# Nanobody design review: BTB/POZ domain-containing protein At1g01640

A loop proline, set between an isoleucine and a cysteine, marked the binding site on the Arabidopsis thaliana BTB/POZ domain-containing protein At1g01640.

Target sequence: MTEAEQKAAFLGGLVVSFKEQMHTDVLVKPGEEAPPIPTHKAVLAARSKVFRNMLDSDECKTSPEESITLPDLSHDELKSLLEFLYSGNLKAPYNQYRSLYLAADKYDISYLQDVCRNHFIASLSSRNVLDILELASIPCDTILKDAAINHIVKHMEEVVVPMKYETFVQRNPDLSVEITRAYLRETKAKAKDHGAPLNGNTRPRIW

Starting nanobody: QVQLVESGGALVQPGGSLRLSCAASGFTFSDYAMRWYRQAPGKEREWVAGISSSGSYISYEDSVKGRFTISRDDARNTVYLQMNSLKPEDTAVYYCAAKSYFGRYDYWGQGTQVTVSS

Backbone model:
Amino acid sequence: MTEAEQKAAFLGGLVVSFKEQMHTDVLVKPGEEAPPIPTHKAVLAARSKVFRNMLDSDECKTSPEESITLPDLSHDELKSLLEFLYSGNLKAPYNQYRSLYLAADKYDISYLQDVCRNHFIASLSSRNVLDILELASIPCDTILKDAAINHIVKHMEEVVVPMKYETFVQRNPDLSVEITRAYLRETKAKAKDHGAPLNGNTRPRIW
Amino acid sequence: QVQLVESGGALVQPGGSLRLSCAASGFTFSDYAMRWYRQAPGKEREWVAGISSSGSYISYEDSVKGRFTISRDDARNTVYLQMNSLKPEDTAVYYCAAKSYFGRYDYWGQGTQVTVSS
């Protein structure tokens, strides 16, 4: 067994304490009517300064069961989040990743956001890239945003010809300007490198 | 009632500096990403800078990188835009906005005028 495997097995005891509810000292409630999840304050506070502040609040300390509420998450999403705080491994259905990505920024859990971001980058396609760009814009995540814009620029016709793009522009006129400027920079860079025409078949001119 | 009130807009000379403030009330400021936008006469409103609710992620439009700095003070419910090395092209009405994470309402201020002219 490698040292990395031995360390992972050692840390696995923390996950067992969560799953078996050993010596929990706080309840975490989702945004819906569902059972609260017994959790450890030390883990919450260690992983998030936002959770640390929530645990120190009068609302938490004066509640009958000493609890905090994460109102934007479903029970299943909350369970996935909490398991991640103990294990560092995200084992969630892909339909939870949007909510977990946003929660990671809201609650300042940078490693969870990195895991979700890497998933979105790996899954980029012309069908989903506009949705991913909208998502990345909420926390101003320049890594995911730049990856999405780069994909759009490289696949401009596939992305901008369908009607979905018109709806996207109506919701996001500022992002559409960013896309156009990025395309222009790429077109100028290609023309400078190769003498290629600036007006290829890869973008509409908006300005 | 929700309010975002920008202040600090002024007439400045090229190369000058200016600090904009946006005071928020009527909502939980720490739950929102904050952004600055600007709109020059006859042009579309464009994004300038953004800061996540935690303050951990900060981003800028390319033309302002290295000149503008966004920050937030959650104790004062205020977001700032420090603008240095101002150019005539920066002349615009500057708006702050509060961006919802989970599909709730976004909020906008009324704007403050920045004019960069000799």
């Amino acid at each position: 067994m490698t040292e990395a495997e031995q360390k992972a097995a050692f840390l696995g005891g923390l996950v067992v304490s969560f799953k078996e509810q050993m010596h929990t000292d706080v309840l975490v409630k989702p945004g819906e009517e569902a059972p609260p999840i017994p959790t450890h304050k030390a883990v919450l506070a260690a992983r998030s300064k936002v959770f640390r502040n929530m645990l120190d609040s009068d609302e938490c300390k004066t509640s009958p069961e000493e609890s905090i509420t994460l109102p934007d998450l479903s029970h299943d999403e909350l369970k996935s989040l909490l398991e991640f705080l103990y294990s560092g491994n995200l084992k969630a259905p892909y339909n939870q990743y949007r909510s977990l990505y946003l929660a990671a920024d809201k609650y300042d859990i940078s490693y969870l956001q990195d895991v979700c971001r890497n998933h979105f980058i790996a899954s980029l396609s012309s069908r989903n890239v506009l949705d991913i760009l909208e998502l990345a814009s909420i926390p101003c995540d320049t890594i995911l945003k730049d990856a999405a814009i780069n994909h759009i620029v490289k696949h401009m016709e596939e992305v901008v010809v369908p009607m979905k793009y018109e709806t996207f522009v109506q919701r996001n006129p500022d992002l559409s300007v960013e896309i156009t400027r990025a395309y222009l920079r790429e077109t100028k860079a290609k023309a400078k490198d190769h003498g290629a025409p600036l007006n290829g078949n890869t973008r509409p001119r908006i300005w | 009632q929700v309010q975002l009130v920008e202040s600090g807009g002024a007439l400045v000379q090229p190369g000058g500096s200016l600090r904009l403030s946006c005071a928020a009330s009527g909502f939980t400021f720490s739950d929102y990403a904050m952004r600055w936008y600007r709109q020059a006469p006859g042009k579309e409103r464009e994004w300038v800078a953004g800061i996540s609710s935690s303050g951990s992620y900060i981003s800028y439009e390319d033309s302002v990188k290295g000149r503008f700095t966004i920050s937030r003070d959650d104790a004062r419910n205020t977001v700032y835009l420090q603008m240095n090395s101002l150019k005539p092209e920066d002349t615009a009405v500057y708006y702050c906005a509060a961006k919802s994470y989970f599909g709730r309402y976004d909020y906008w201020g009324q704007g403050t005028q920045v004019t960069v002219s000799s």

Every structure and every rise, fall or standstill in binding described here was computed, not measured. Numbering is sequential, following no antibody scheme, and residues belong to the binder unless labelled as the target's.

At the start, S52 in CDR2 and Y101 in CDR3 lay against that proline, target P139. F102 rested on target D72, S99 and L102, while framework E46 formed a salt bridge with target R181.

Variant 1. Y57R replaced a CDR2 tyrosine that hydrogen-bonded to target Q113 and R117. The verdict was greatly improved predicted binding, and this became the running best. The arginine formed salt bridges with target D105 and D108 and hydrogen bonds with target S110 and Q113, while W47 and S59 gained contact with target C140. Pairing with the acidic patch probably outweighed repulsion from target R117.

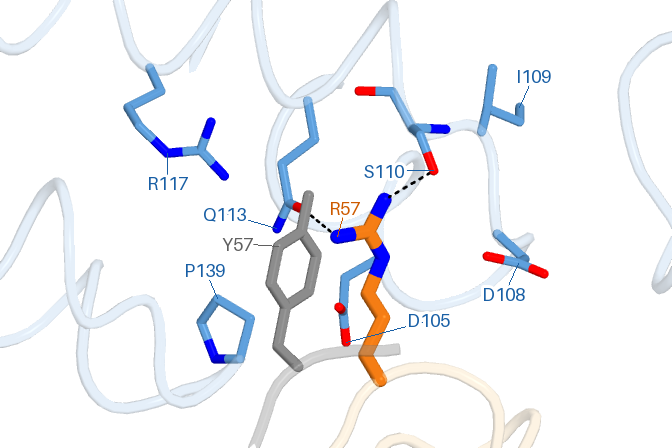
Y57R, with the old side chain gray, the new one orange, and target residues including D105, D108 and Q113 blue. In every panel, a dashed line is a polar contact in that particular model; a bond that most other predictions lack is treated as absent in the text.

Variant 2. R57T and S59Y replaced the salt-bridging arginine and a CDR2 serine bonded to the backbone of target C140. Against the running best, predicted binding was equivalent, and neither was kept. T57 only grazed target D105, while Y59 lay against target C140 and bonded to the backbone of target P139. These contacts and a new salt bridge from E44 to target R181 may have offset the arginine's loss.

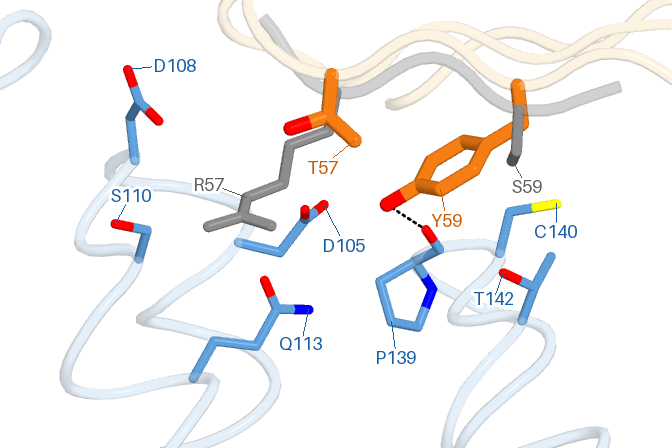
R57T and S59Y beside target D105, D108, P139 and C140.

Variant 3. R57T again removed the salt bridges, this time with A98S at a CDR3 position lacking steady target contact. The pair left the binder's modelled hold about as it was, and the running best stood. T57 hydrogen-bonded to target D105, and S98 stayed off the interface. A small hydroxyl side chain apparently could serve at the acidic patch too.

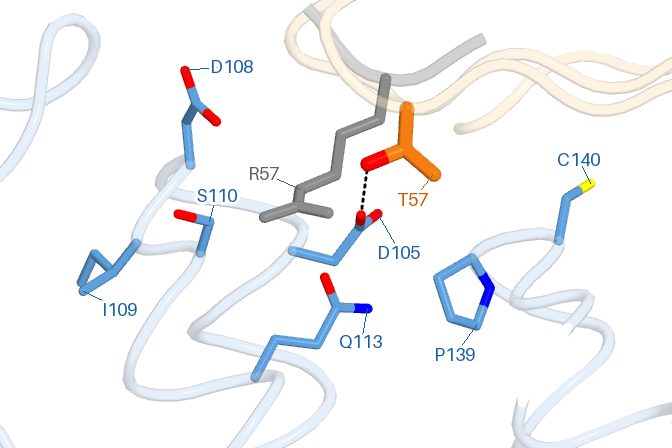
R57T with target D105, D108 and Q113.

Variant 4. The same R57T substitution accompanied Y105P, at another CDR3 position without a regular target partner. The outcome was a predicted loss of binding, and the pair was dropped. T57 again bonded to target D105, and P105 made no lasting contact. Since the earlier threonine variants had held level, proline may have distorted CDR3, though it was not tested alone.

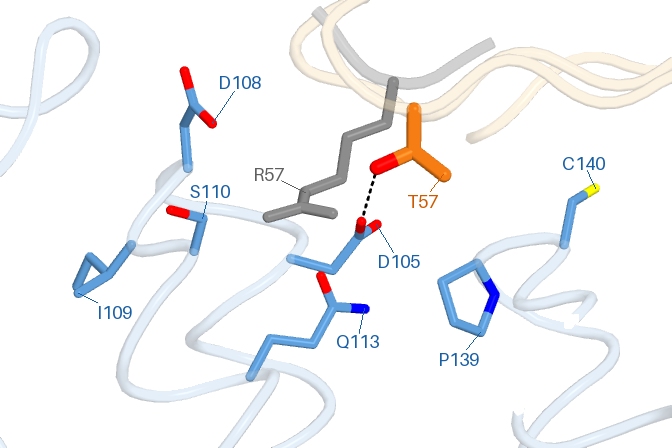
R57T near target D105, S110 and P139.

Variant 5. D31E lengthened a CDR1 aspartate that brushed target K106, and R57T replaced the arginine at the acidic patch. The computed consequence for complex formation was a gain, and both entered the running best. E31 settled against target K106, T57 lightly touched target D105 and P139, and S54 regained contact with target D108. Glutamate's longer reach toward the lysine may have helped, but neither substitution was isolated.

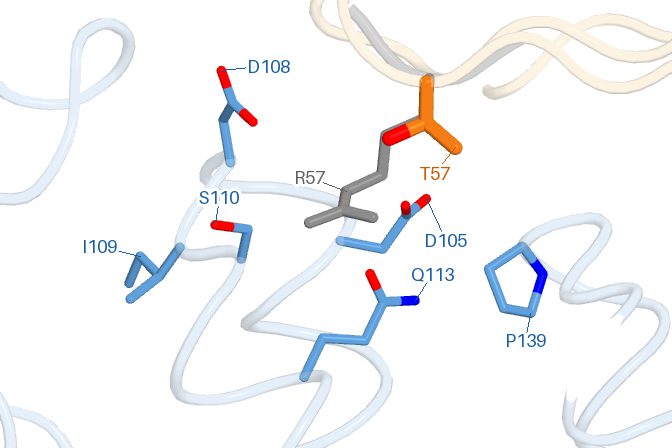
R57T among target D105, D108, Q113 and P139.

Variant 6. E31D shortened the residue lying on target K106, A33S altered a CDR1 alanine skimming target I138, and Y105F changed a residue off the interface. Placed in the running best, they shifted predicted binding unfavorably and were discarded. D31 formed a salt bridge with target K106 and S33 bonded to the backbone of target I138, but R35 lost its own bond to that backbone and W47 left target C140. The serine may have competed with R35, although the cause remained unresolved.

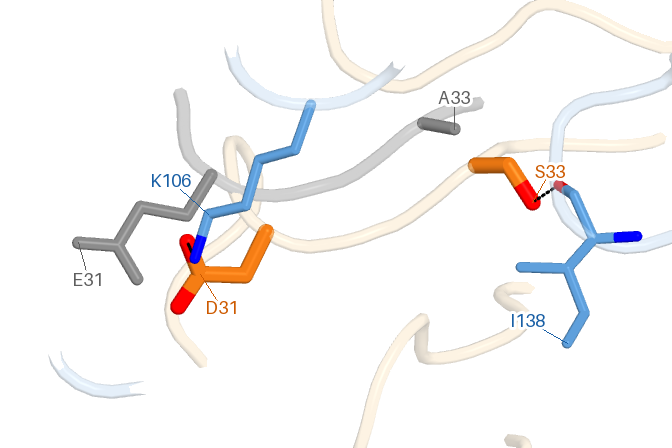
E31D and A33S with target K106 and I138.

Variant 7. R104G removed a CDR3 side chain that had no stable contact with the target. The predicted verdict was essentially unchanged binding, so the running best stayed. Glycine found no partner either, and S53 and S54 lost their respective contacts with target K106 and D108. The arginine appeared dispensable.

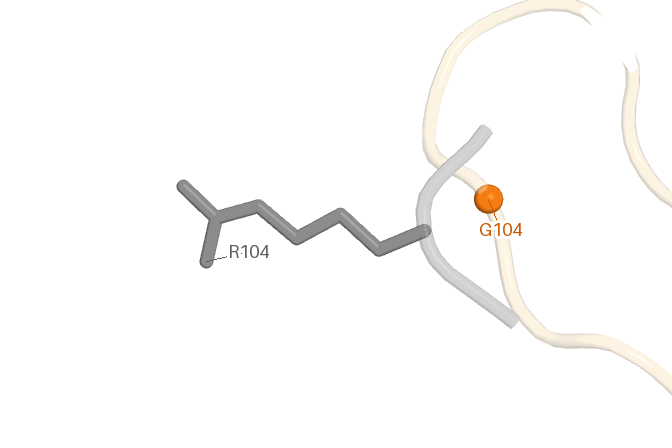
R104G, with no target residue near enough to be drawn.

Variant 8. R35V, G50V and T57M introduced hydrophobic side chains into CDR1 and CDR2. R35 had bonded to the backbone of target S137 and I138, G50 had grazed target C140, and T57 had brushed target D105 and P139. Computed binding was worse than for the running best, and none was retained. Both valines met target C140 and methionine lay across the acidic patch, but R35's hydrogen bonds vanished, as did that from S56 to target D108. Nonpolar packing was probably a poor exchange for those polar contacts.

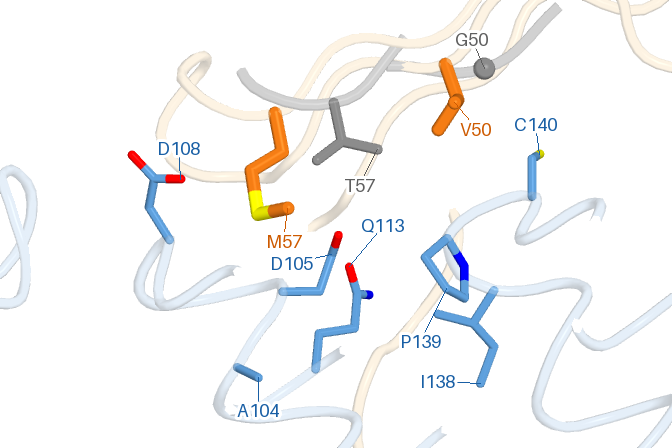
T57M and G50V beside target D105, D108, P139 and C140.

Variant 9. A33V enlarged the alanine skimming target I138, while G103K, R104G and Y105F changed CDR3 residues without steady target partners. Together they left the modelled hold slightly tighter, and all four joined the running best. V33 still only grazed target I138, and the others remained off the interface, so the contacts did not explain the small gain.

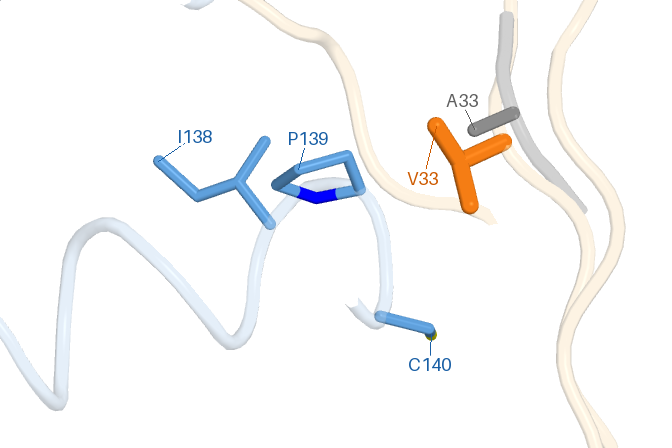
A33V near target I138, P139 and C140.

Variant 10. E31D shortened a glutamate now only marginally touching target K106, and K103E and F105Y altered noncontacting CDR3 positions. The outcome was no real change in predicted binding, and nothing was carried forward. D31 remained marginal, E103 approached the like-charged target D72, and R35 added packing against target I138. Any repulsion seemed mild or compensated.

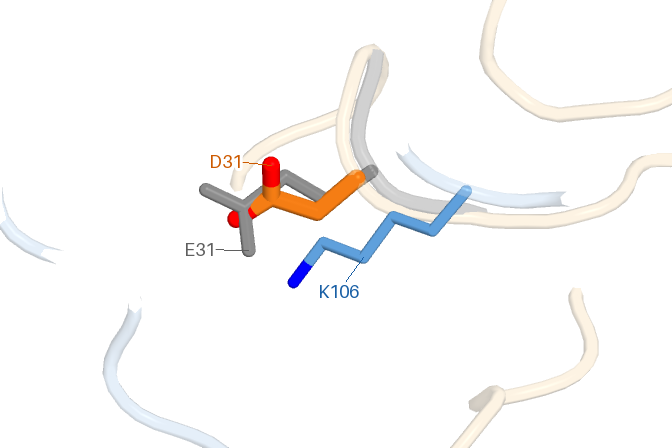
E31D beside target K106.

Variant 11. E31D, near target K106, and K103E, off the interface, came with S56K, which replaced a CDR2 serine hydrogen-bonded to target K49 and D108. For complex formation this meant a predicted loss, and the variant was set aside. D31 formed a salt bridge with target K106, and E103 again neared target D72. K56 lay against target D108 without either hydrogen bond, and R35, W47 and S59 lost contact with target C140. Because the other two substitutions had been tolerated in variant 10, the bulky lysine was the likeliest cause.

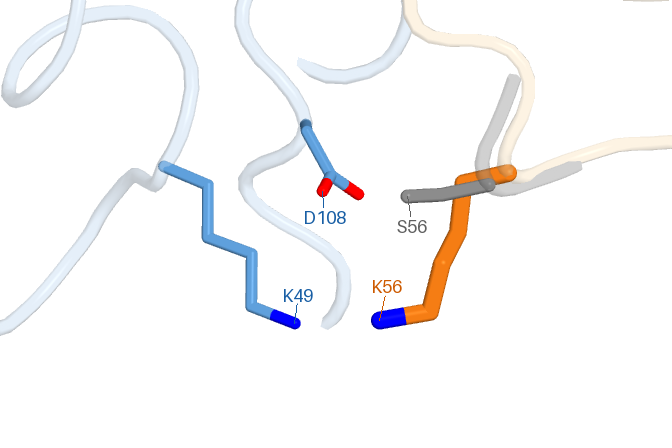
S56K with target K49 and D108.

Variant 12. E31D and S100A changed residues lightly touching target K106 and I138, respectively, and K103R changed one with no steady contact. In the running best, they left expected binding about where it was and were not adopted. D31 made a salt bridge with target K106, while A100 and R103 in CDR3 behaved like their predecessors. S56 lost its bond to target K49. The hydroxyl of S100 seemed to contribute little.

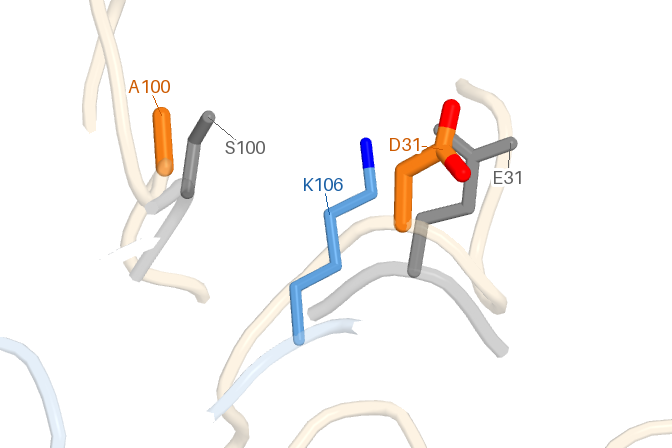
E31D and S100A, shown with target K106.

Variant 13. E31D and K103R recurred at the interface's edge alongside K99M, which replaced a CDR3 lysine resting on target I138. The verdict was reduced binding in the prediction, and the running best stood. M99 made no steady target contact, while D31 and R103 merely brushed target K106 and D72. Comparison with variant 12 pointed to the lost lysine contact as the probable cause.

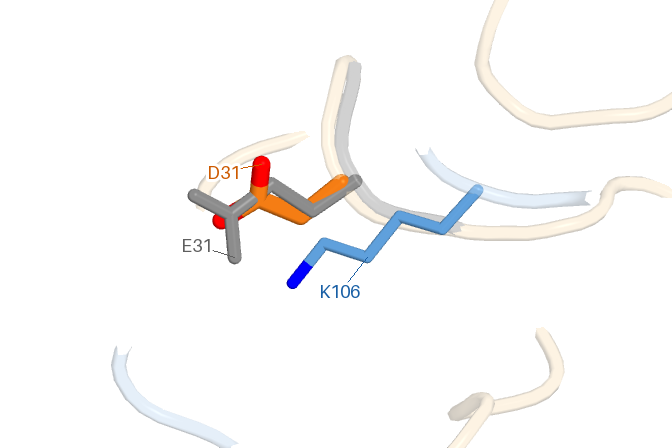
E31D near target K106.

Variant 14. K99Y alone replaced the same lysine on target I138. Predicted binding came out worse than for the running best, and lysine was retained. Tyrosine also failed to keep the contact, and framework E44 moved near the like-charged target D174. New contacts with target R205 and W207 apparently did not compensate. Lysine's flexibility and charge together may have positioned it in a way neither methionine nor tyrosine could match.

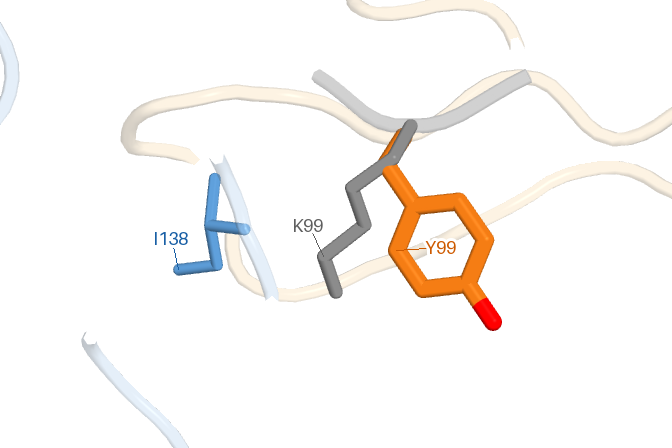
K99Y beside target I138.

The best design overall was variant 9, predicted to bind far better than the start and modelled with a confident interface. It carried D31E, A33V, Y57T, G103K, R104G and Y105F.

Final sequence: QVQLVESGGALVQPGGSLRLSCAASGFTFSEYVMRWYRQAPGKEREWVAGISSSGSTISYEDSVKGRFTISRDDARNTVYLQMNSLKPEDTAVYYCAAKSYFKGFDYWGQGTQVTVSS

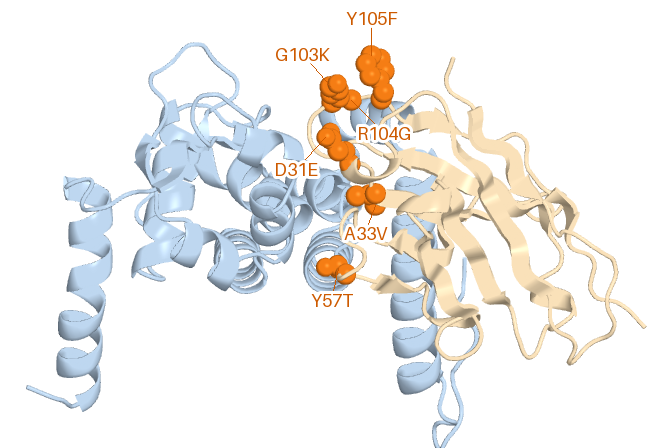
The final complex, with the target pale blue, the binder pale orange, and side chains differing from the start as orange spheres.

The predictions favored polar CDR2 partners for target D105 and D108: a small hydrogen-bonding serine at binder position 56, and arginine or threonine at 57. Along target S137 to C140, they favored backbone hydrogen bonds from R35 and S59, with packing from W47 and K99. The aromatic Y101 and F102 covered the helix around target L102, and acidic E46 paired with target R181, though none of these three was varied.

Binder position 31 appeared to accept either acidic residue, and positions 103 and 104 seemed permissive. The predictions argued against replacing K99 with tyrosine or methionine. They also disfavored combinations containing lysine at 56, proline at 105, serine at 33, or hydrophobic replacements at 35, 50 and 57 together.